Side-chain choices for a nanobody against a Gemmatimonas protein

The surface covered by this nanobody was a patch of strands, dotted with glycines and bordered by proline-containing loops, on a carboxypeptidase regulatory-like domain-containing protein from Gemmatimonas. Glycine has no side chain, so such a surface leaves backbone within a binder's reach.

Target sequence: MSATDSSGGSQDYFARIRGTVTRADGASTARAGIGVSCTGSDDQPFGVTADADANGRFEVDLNIPPVFRPLEGPVFACRVLTPYNGLPLVEKTVVIPVGTGTRPVTEVALVIP

Starting nanobody: QVQLQESGGGLVQAGGSLRLSCAVSGIVSSISMLYWYRQAPGKQRELVAIIIGKDTTSYADSAKGRFTISRDNTKNTVYLQMDNLKPEDTAVYYCNAETFFAGYWGQGTQVTVSS

Structure prediction before any mutation:
Amino acid sequence: MSATDSSGGSQDYFARIRGTVTRADGASTARAGIGVSCTGSDDQPFGVTADADANGRFEVDLNIPPVFRPLEGPVFACRVLTPYNGLPLVEKTVVIPVGTGTRPVTEVALVIP
Amino acid sequence: QVQLQESGGGLVQAGGSLRLSCAVSGIVSSISMLYWYRQAPGKQRELVAIIIGKDTTSYADSAKGRFTISRDNTKNTVYLQMDNLKPEDTAVYYCNAETFFAGYWGQGTQVTVSS
Repeated sequence: MSATDSSGGSQDYFARIRGTVTRADGASTARAGIGVSCTGSDDQPFGVTADADANGRFEVDLNIPPVFRPLEGPVFACRVLTPYNGLPLVEKTVVIPVGTGTRPVTEVALVIP
Repeated sequence: QVQLQESGGGLVQAGGSLRLSCAVSGIVSSISMLYWYRQAPGKQRELVAIIIGKDTTSYADSAKGRFTISRDNTKNTVYLQMDNLKPEDTAVYYCNAETFFAGYWGQGTQVTVSS
């Protein structure tokens, strides 16, 4: 139960990004840090992080305050990235749908070359 | 009135060390990701170090083995320790922080390495 919802008519947007990080050489990615940097129509980025588990899986929930304005959809454009194998970053750009009464899930796979 | 302020730059002889700080004031949340960039006169800005979350870090090839990024969450501050400095490291160094609520840039701090 969320007791933090605004009573003034504004609602957070909800999403989940879920996926895997793997290495092309097959080595473990346990505990790899994953960054998620998102922007909407206002070009103001916001970021969250996750860590990969022992199997290279990660998941992050996004509870996005309404001050961040989405793109049509509603969606946000997100960079999902890891510096686990140095620079330049390993990343993918994904367009994530968001909900106000649901939590859409977007799947992402990162492969460290 | 959120601001990032870099400090710790200056003039140093080749082989020397400097510790840069990026302090964030006026924010209500932790830094999720922080990037250190540098830009020398007439060159494009380049990413030299990143920290994601608690301790996931990476470095440009030109910085590996010499630069170390670290964070102190109790002070909302991220550091760049720069050792064995070379004249090629001369640049303005900028921090860029992303929090859950916004991204922020500092004004830059000059690092000058004389031979």

Residues are numbered sequentially along each chain, not by an antibody scheme. At the start, the nanobody's CDR1 lay over target Gly35, Ser37 and Gly47. Its CDR2 covered the region around target Pro83, and CDR3 made backbone hydrogen bonds to target Pro45 and Gly47. However believable they seem, the structures and binding effects here were all computed, and none was measured. Each candidate carried one replacement in the nanobody and was compared with the incumbent, the best design up to that point.

1. Ile52Tyr changed a CDR2 residue that rested against target Gly35, Thr49, Leu81 and Pro83. The replacement was predicted to be severely damaging, and the starting design remained the incumbent. No reliable complex emerged. A long, rigid ring probably could not fit the space that the compact isoleucine filled.

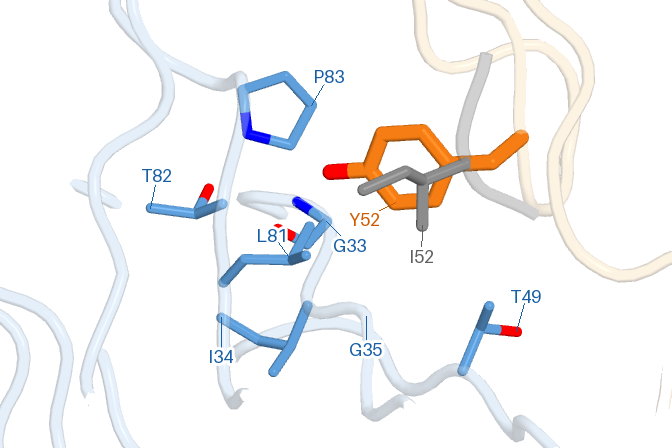
Ile52Tyr near target Gly35, Thr49, Leu81 and Pro83, with the old side chain gray, the new one orange and target residues blue. Throughout, dashed lines are the polar contacts of just the one model drawn; only those that persist from model to model count as bonds in the text.

2. Ala102Gly removed a methyl group in CDR3, where alanine only grazed target Gln44, Pro45 and Phe68. This candidate outperformed in silico and became the incumbent. Glycine lay just as lightly against target Pro45, Phe46 and Phe68, so contacts did not explain the gain. Less bulk or greater backbone freedom may have helped the loop settle.

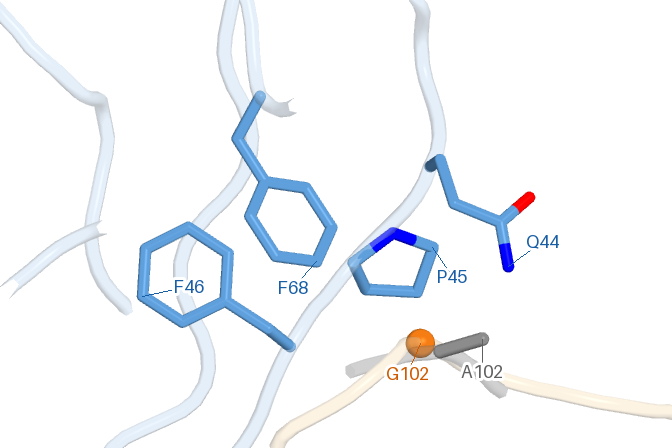
Ala102Gly beside target Gln44, Pro45, Phe46 and Phe68.

3. Gly53Arg added a long, positive side chain to CDR2, where glycine had scarcely reached target Thr49. The replacement was predicted to be advantageous and was carried forward. Arginine lay along target Gly33, Thr49, Ala50 and Asp51, hydrogen-bonding to Thr49 and forming a salt bridge with Asp51. Binder Ile31 gained a backbone hydrogen bond to target Thr49, while binder Ser32 lost its hold on target Gly47 and Val48. Reaching unused surface with a complementary charge probably outweighed that loss.

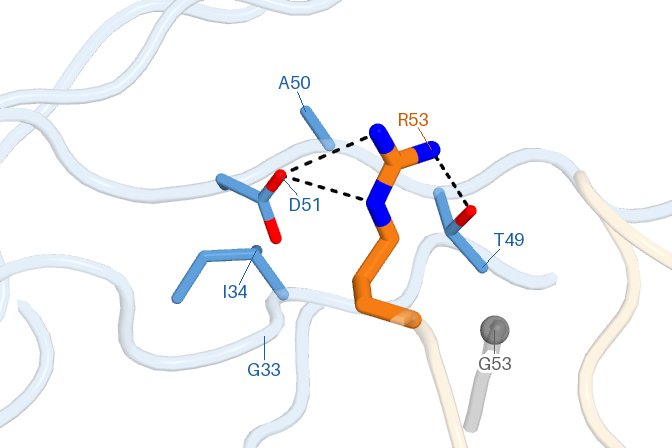
Gly53Arg with target Gly33, Thr49, Ala50 and Asp51.

4. Arg53Lys exchanged one positive residue for another at the CDR2 position touching target Gly33, Thr49, Ala50 and Asp51. The result was a poorer predicted binder, so arginine stayed. Lysine kept the salt bridge and the packing against target Thr49, but lost the hydrogen bond and the contacts with Gly33 and Ala50. Charge alone was apparently insufficient: arginine's flat guanidinium group offers more surface and more hydrogen-bond donors.

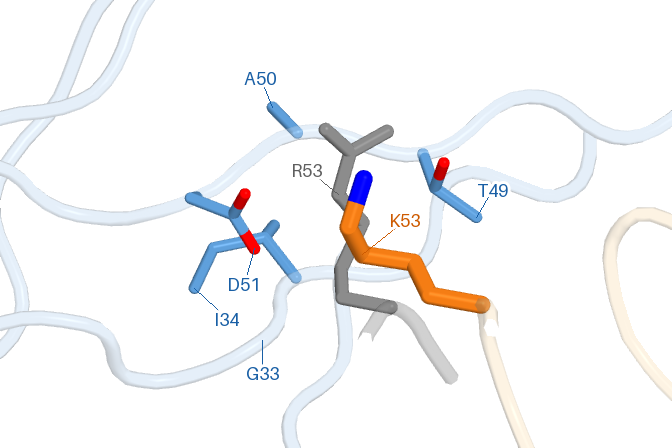
Arg53Lys among target Gly33, Thr49, Ala50 and Asp51.

5. Ile50Leu moved the branch point of a CDR2 side chain that sat against target Pro83 and Leu89. The candidate underperformed by a wide margin in silico and was dropped. Leucine touched the same two residues, but binder Ser58 no longer packed against target Gly86, and binder Lys64 lost its hydrogen bond to the backbone of target Asn85. The altered shape may have disturbed the fit along this target loop.

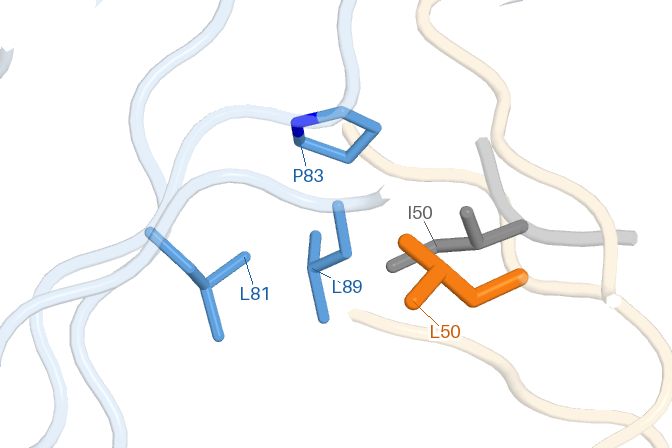
Ile50Leu facing target Leu81, Pro83 and Leu89.

6. Ser58Ile concerned a CDR2 serine that nestled against target Pro83 and Gly86 and hydrogen-bonded to the backbone of Tyr84 and Gly86. This replacement was predicted to be highly damaging, and the incumbent stood. The candidate could not be placed on the target with confidence. Isoleucine lacks a hydroxyl and adds bulk, so it probably both crowded the loop and left backbone groups without a partner.

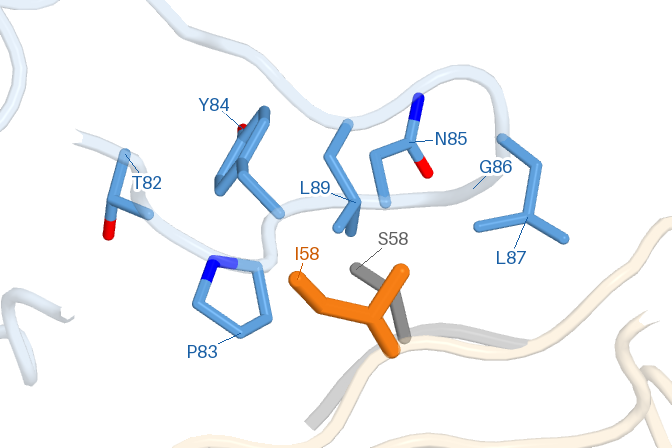
Ser58Ile, laid onto the earlier design's pose, beside the target segment from Thr82 to Leu87 and Leu89.

7. Thr99Gln lengthened a CDR3 residue whose backbone hydrogen-bonded to that of target Gly47. A much poorer predicted binder resulted, and threonine was kept. The backbone bond survived, but binder Met33 traded target Ser37 and Leu81 for Thr49, and binder Ile31 lost its bond to Thr49. Threonine, branched at its beta carbon, favors extended backbone and may have supported the neighboring loops in a way glutamine could not.

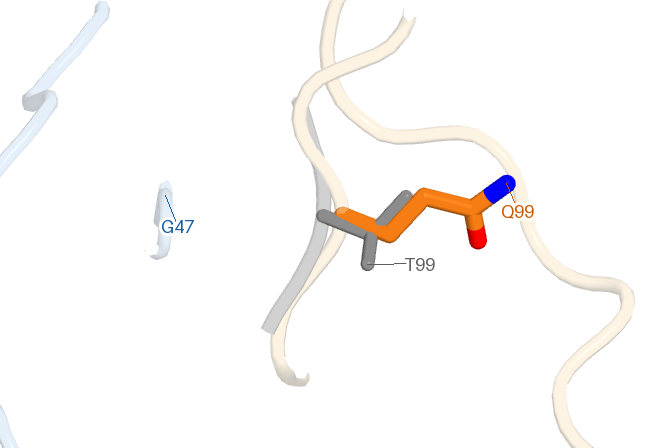
Thr99Gln next to target Gly47.

8. Glu98Ile put a hydrophobic residue in place of the CDR3 glutamate that hydrogen-bonded to target Ser37. The candidate underperformed in silico and was set aside. Isoleucine packed against target Pro45 and Phe46 but could not make the hydrogen bond, and binder Ile31 and Ile52 lost contacts with target Thr49. The new packing seemed not to repay the missing polar interaction.

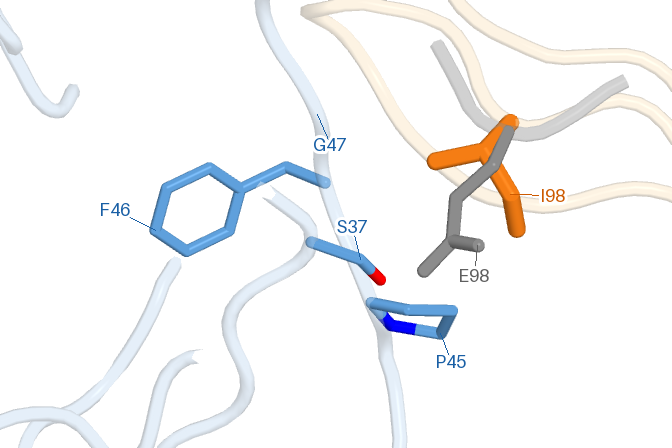
Glu98Ile with target Ser37, Pro45, Phe46 and Gly47.

9. Thr56Asp introduced a negative charge in CDR2, where threonine touched target Gly33 and Pro83 and hydrogen-bonded to the Gly33 backbone. The replacement was predicted to be damaging and was not retained. Aspartate preserved all these contacts, although binder Ile50 slipped off target Pro83 and binder Arg53 off target Gly33. A carboxylate is costly to strip of water and probably suited this partly nonpolar spot less well.

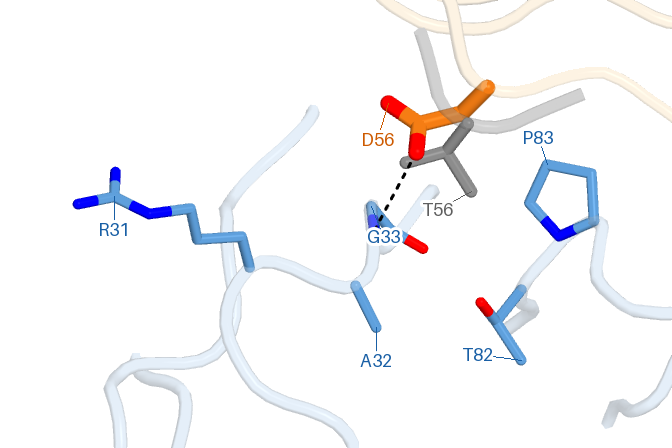
Thr56Asp near target Arg31, Ala32, Gly33, Thr82 and Pro83.

10. Tyr59His altered a CDR2 residue that only brushed target Gly86 and Leu87. This was a poorer predicted binder than the incumbent, which remained. Histidine still grazed target Leu87, and binder Arg53 lost contact with target Gly33. Such small differences offered no clear explanation, though tyrosine may have helped support the nanobody's own fold.

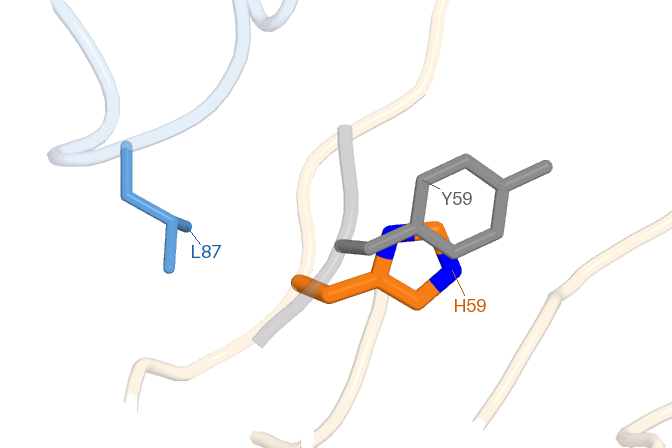
Tyr59His beside target Leu87.

11. Met33Phe placed an aromatic ring in CDR1, where methionine spread over target Gly35, Ser37, Gly47 and Leu81. In silico the candidate underperformed badly, so methionine stayed. Phenylalanine touched target Val36, Ser37 and Gly47 but missed Gly35 and Leu81, and binder Ile31, Ile52 and Arg53 each lost a contact. A flexible chain probably followed these strands more closely than a rigid ring could.

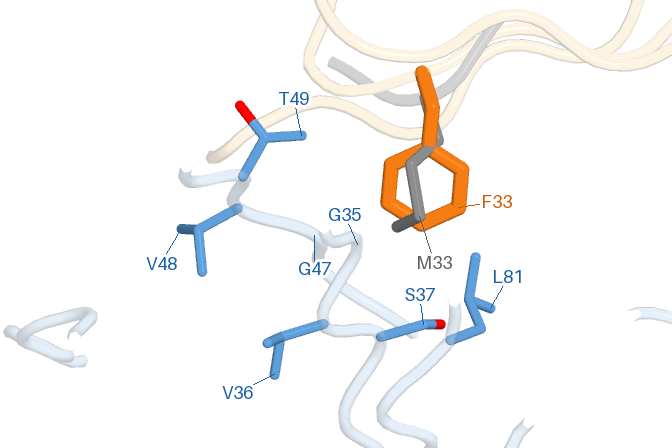
Met33Phe over target Gly35, Val36, Ser37, Gly47 and Leu81.

12. Thr99Ser removed a methyl group from the CDR3 residue paired through its backbone with target Gly47. The replacement was predicted to be strongly damaging and was discarded. Again the backbone bond remained, while binder Ile31 and Ile52 lost contacts with target Thr49 and binder Met33 left target Leu81. Since the smaller serine and the longer glutamine both fared so poorly, threonine's branched shape was probably what mattered.

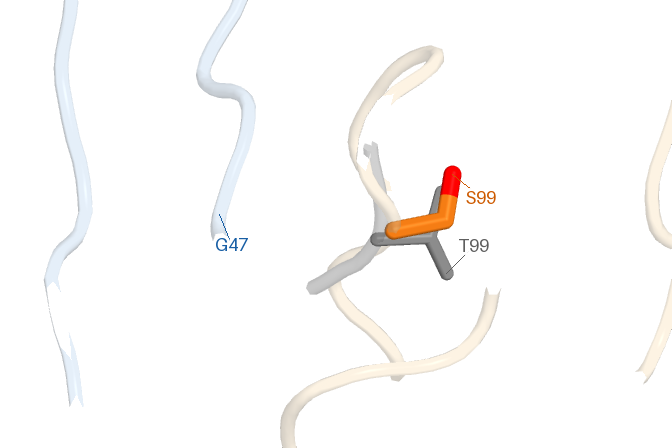
Thr99Ser alongside target Gly47.

13. Arg53His installed a shorter, mostly neutral ring where the CDR2 arginine spanned target Gly33, Thr49, Ala50 and Asp51. The candidate was a far poorer predicted binder, leaving the incumbent in place. Histidine made only glancing contact with target Thr49 and Asp51, with neither hydrogen bond nor salt bridge. It apparently lacked both the reach and the charge.

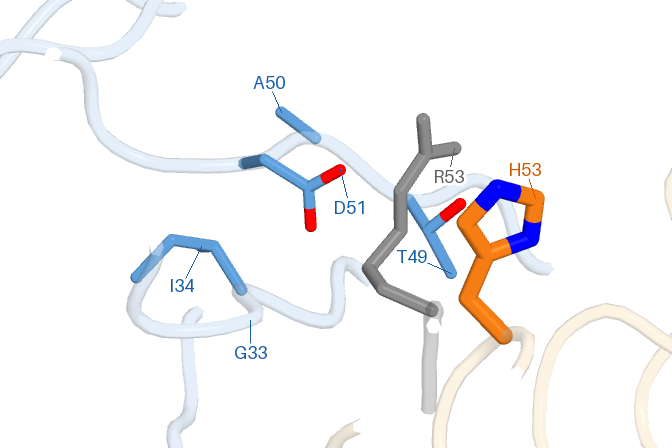
Arg53His near target Gly33, Thr49, Ala50 and Asp51.

14. Glu98Ala cut the CDR3 partner of target Ser37 back to a methyl group. This candidate underperformed heavily in silico, and glutamate was retained. Alanine merely skimmed target Gly47, and binder Ile31, Met33 and Arg53 each lost a contact. Like isoleucine, it gave up the hydrogen bond, but it offered no packing in return, which may explain the larger penalty.

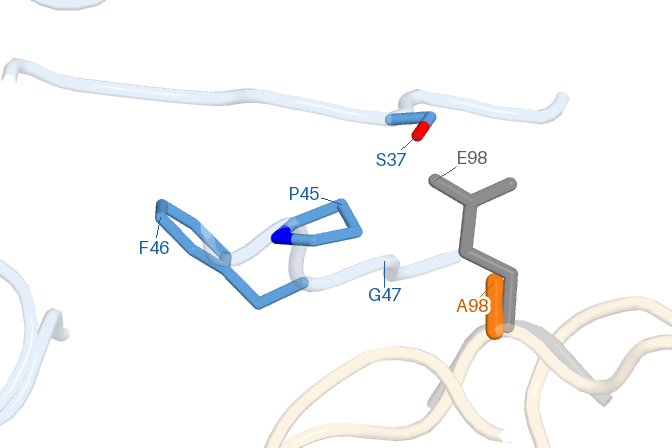
Glu98Ala among target Ser37, Pro45, Phe46 and Gly47.

15. Gly102His added a ring at the CDR3 position lying lightly against target Pro45, Phe46 and Phe68. The replacement was predicted to be very damaging, so glycine remained. No dependable binding arrangement was found. Together with glycine's advantage over alanine, this suggested that the loop had little room for a side chain here, or needed glycine's flexibility.

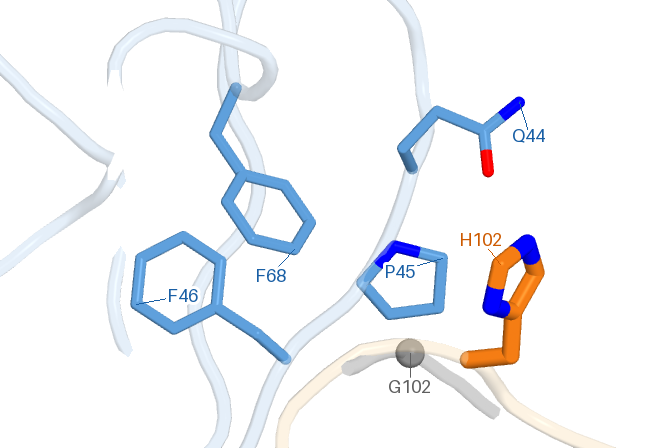
Gly102His with target Gln44, Pro45, Phe46 and Phe68.

16. Arg53Tyr substituted a large, neutral aromatic for the CDR2 arginine, which bonded to target Thr49 and Asp51 and touched Gly33 and Ala50. The candidate was a much poorer predicted binder and was rejected. Tyrosine kept only the packing against target Thr49. Both rings tried here lost the salt bridge and carried larger penalties than lysine, suggesting that positive charge mattered more than bulk.

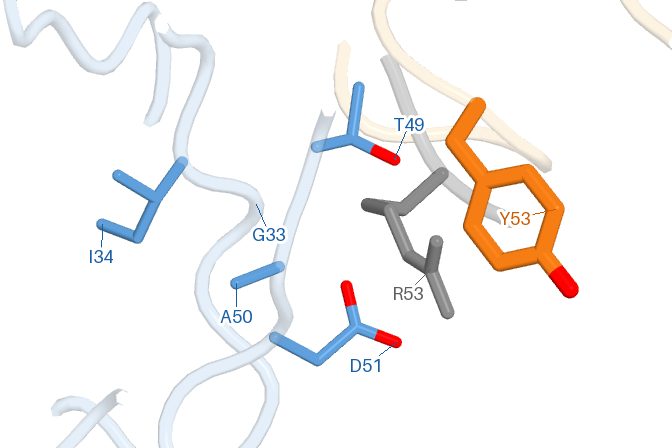
Arg53Tyr facing target Gly33, Thr49, Ala50 and Asp51.

17. Phe101Met swapped a ring for a flexible chain in CDR3, where phenylalanine made only faint contact with target Phe68. The candidate outperformed in silico and became the incumbent. Methionine touched target Phe68 just as faintly, and binder Phe100 lost its packing against target Pro65. The contacts therefore did not account for the improvement, though a more pliable side chain may have eased the loop's fit.

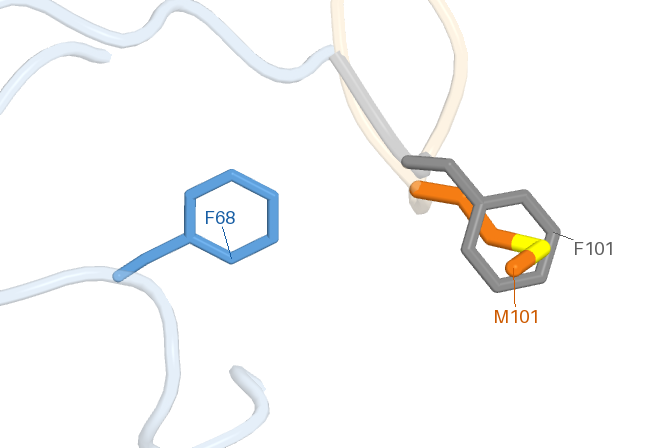
Phe101Met beside target Phe68.

The best design overall combined Ala102Gly, Gly53Arg and Phe101Met. It was a far better predicted binder than the starting nanobody, and its interface was modelled with confidence.

Final nanobody: QVQLQESGGGLVQAGGSLRLSCAVSGIVSSISMLYWYRQAPGKQRELVAIIIRKDTTSYADSAKGRFTISRDNTKNTVYLQMDNLKPEDTAVYYCNAETFMGGYWGQGTQVTVSS

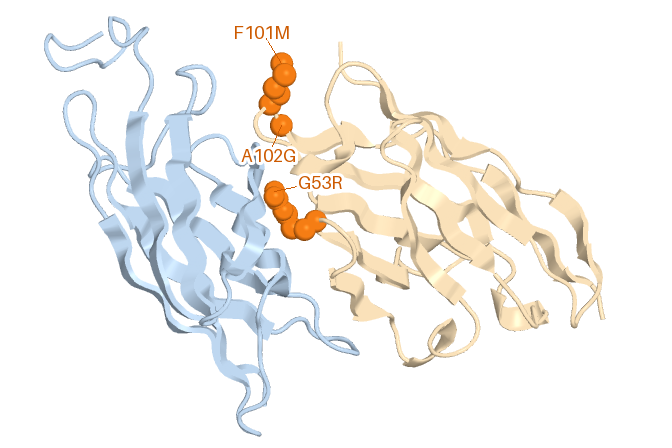
The final complex, with the target pale blue, the nanobody pale orange and the side chains that differ from the start as orange spheres.

On the target's strands, the predictions favored a long, positive side chain at binder position 53, with arginine best at engaging target Thr49 and Asp51. They also favored flexible binder Met33 over target Gly35, Ser37 and Gly47, compact binder Ile52 between target Thr49 and Pro83, and binder Glu98 as a hydrogen-bond partner for target Ser37. Around the target's Pro83 loop, they preferred branched, hydrophobic Ile50, neutral Thr56 and small, hydroxyl-bearing Ser58 on the binder, with Tyr59 at the margin. In CDR3, where the backbone paired with target Pro45 and Gly47, they favored Thr99, Met101 and Gly102.

The predictions argued against new rings at binder positions 33, 52, 53 and 102, a negative charge at 56, and nonpolar residues at 58 or 98. Even conservative replacements at 50 and 99 were costly in the models, so precise shape appeared to matter as much as chemical class.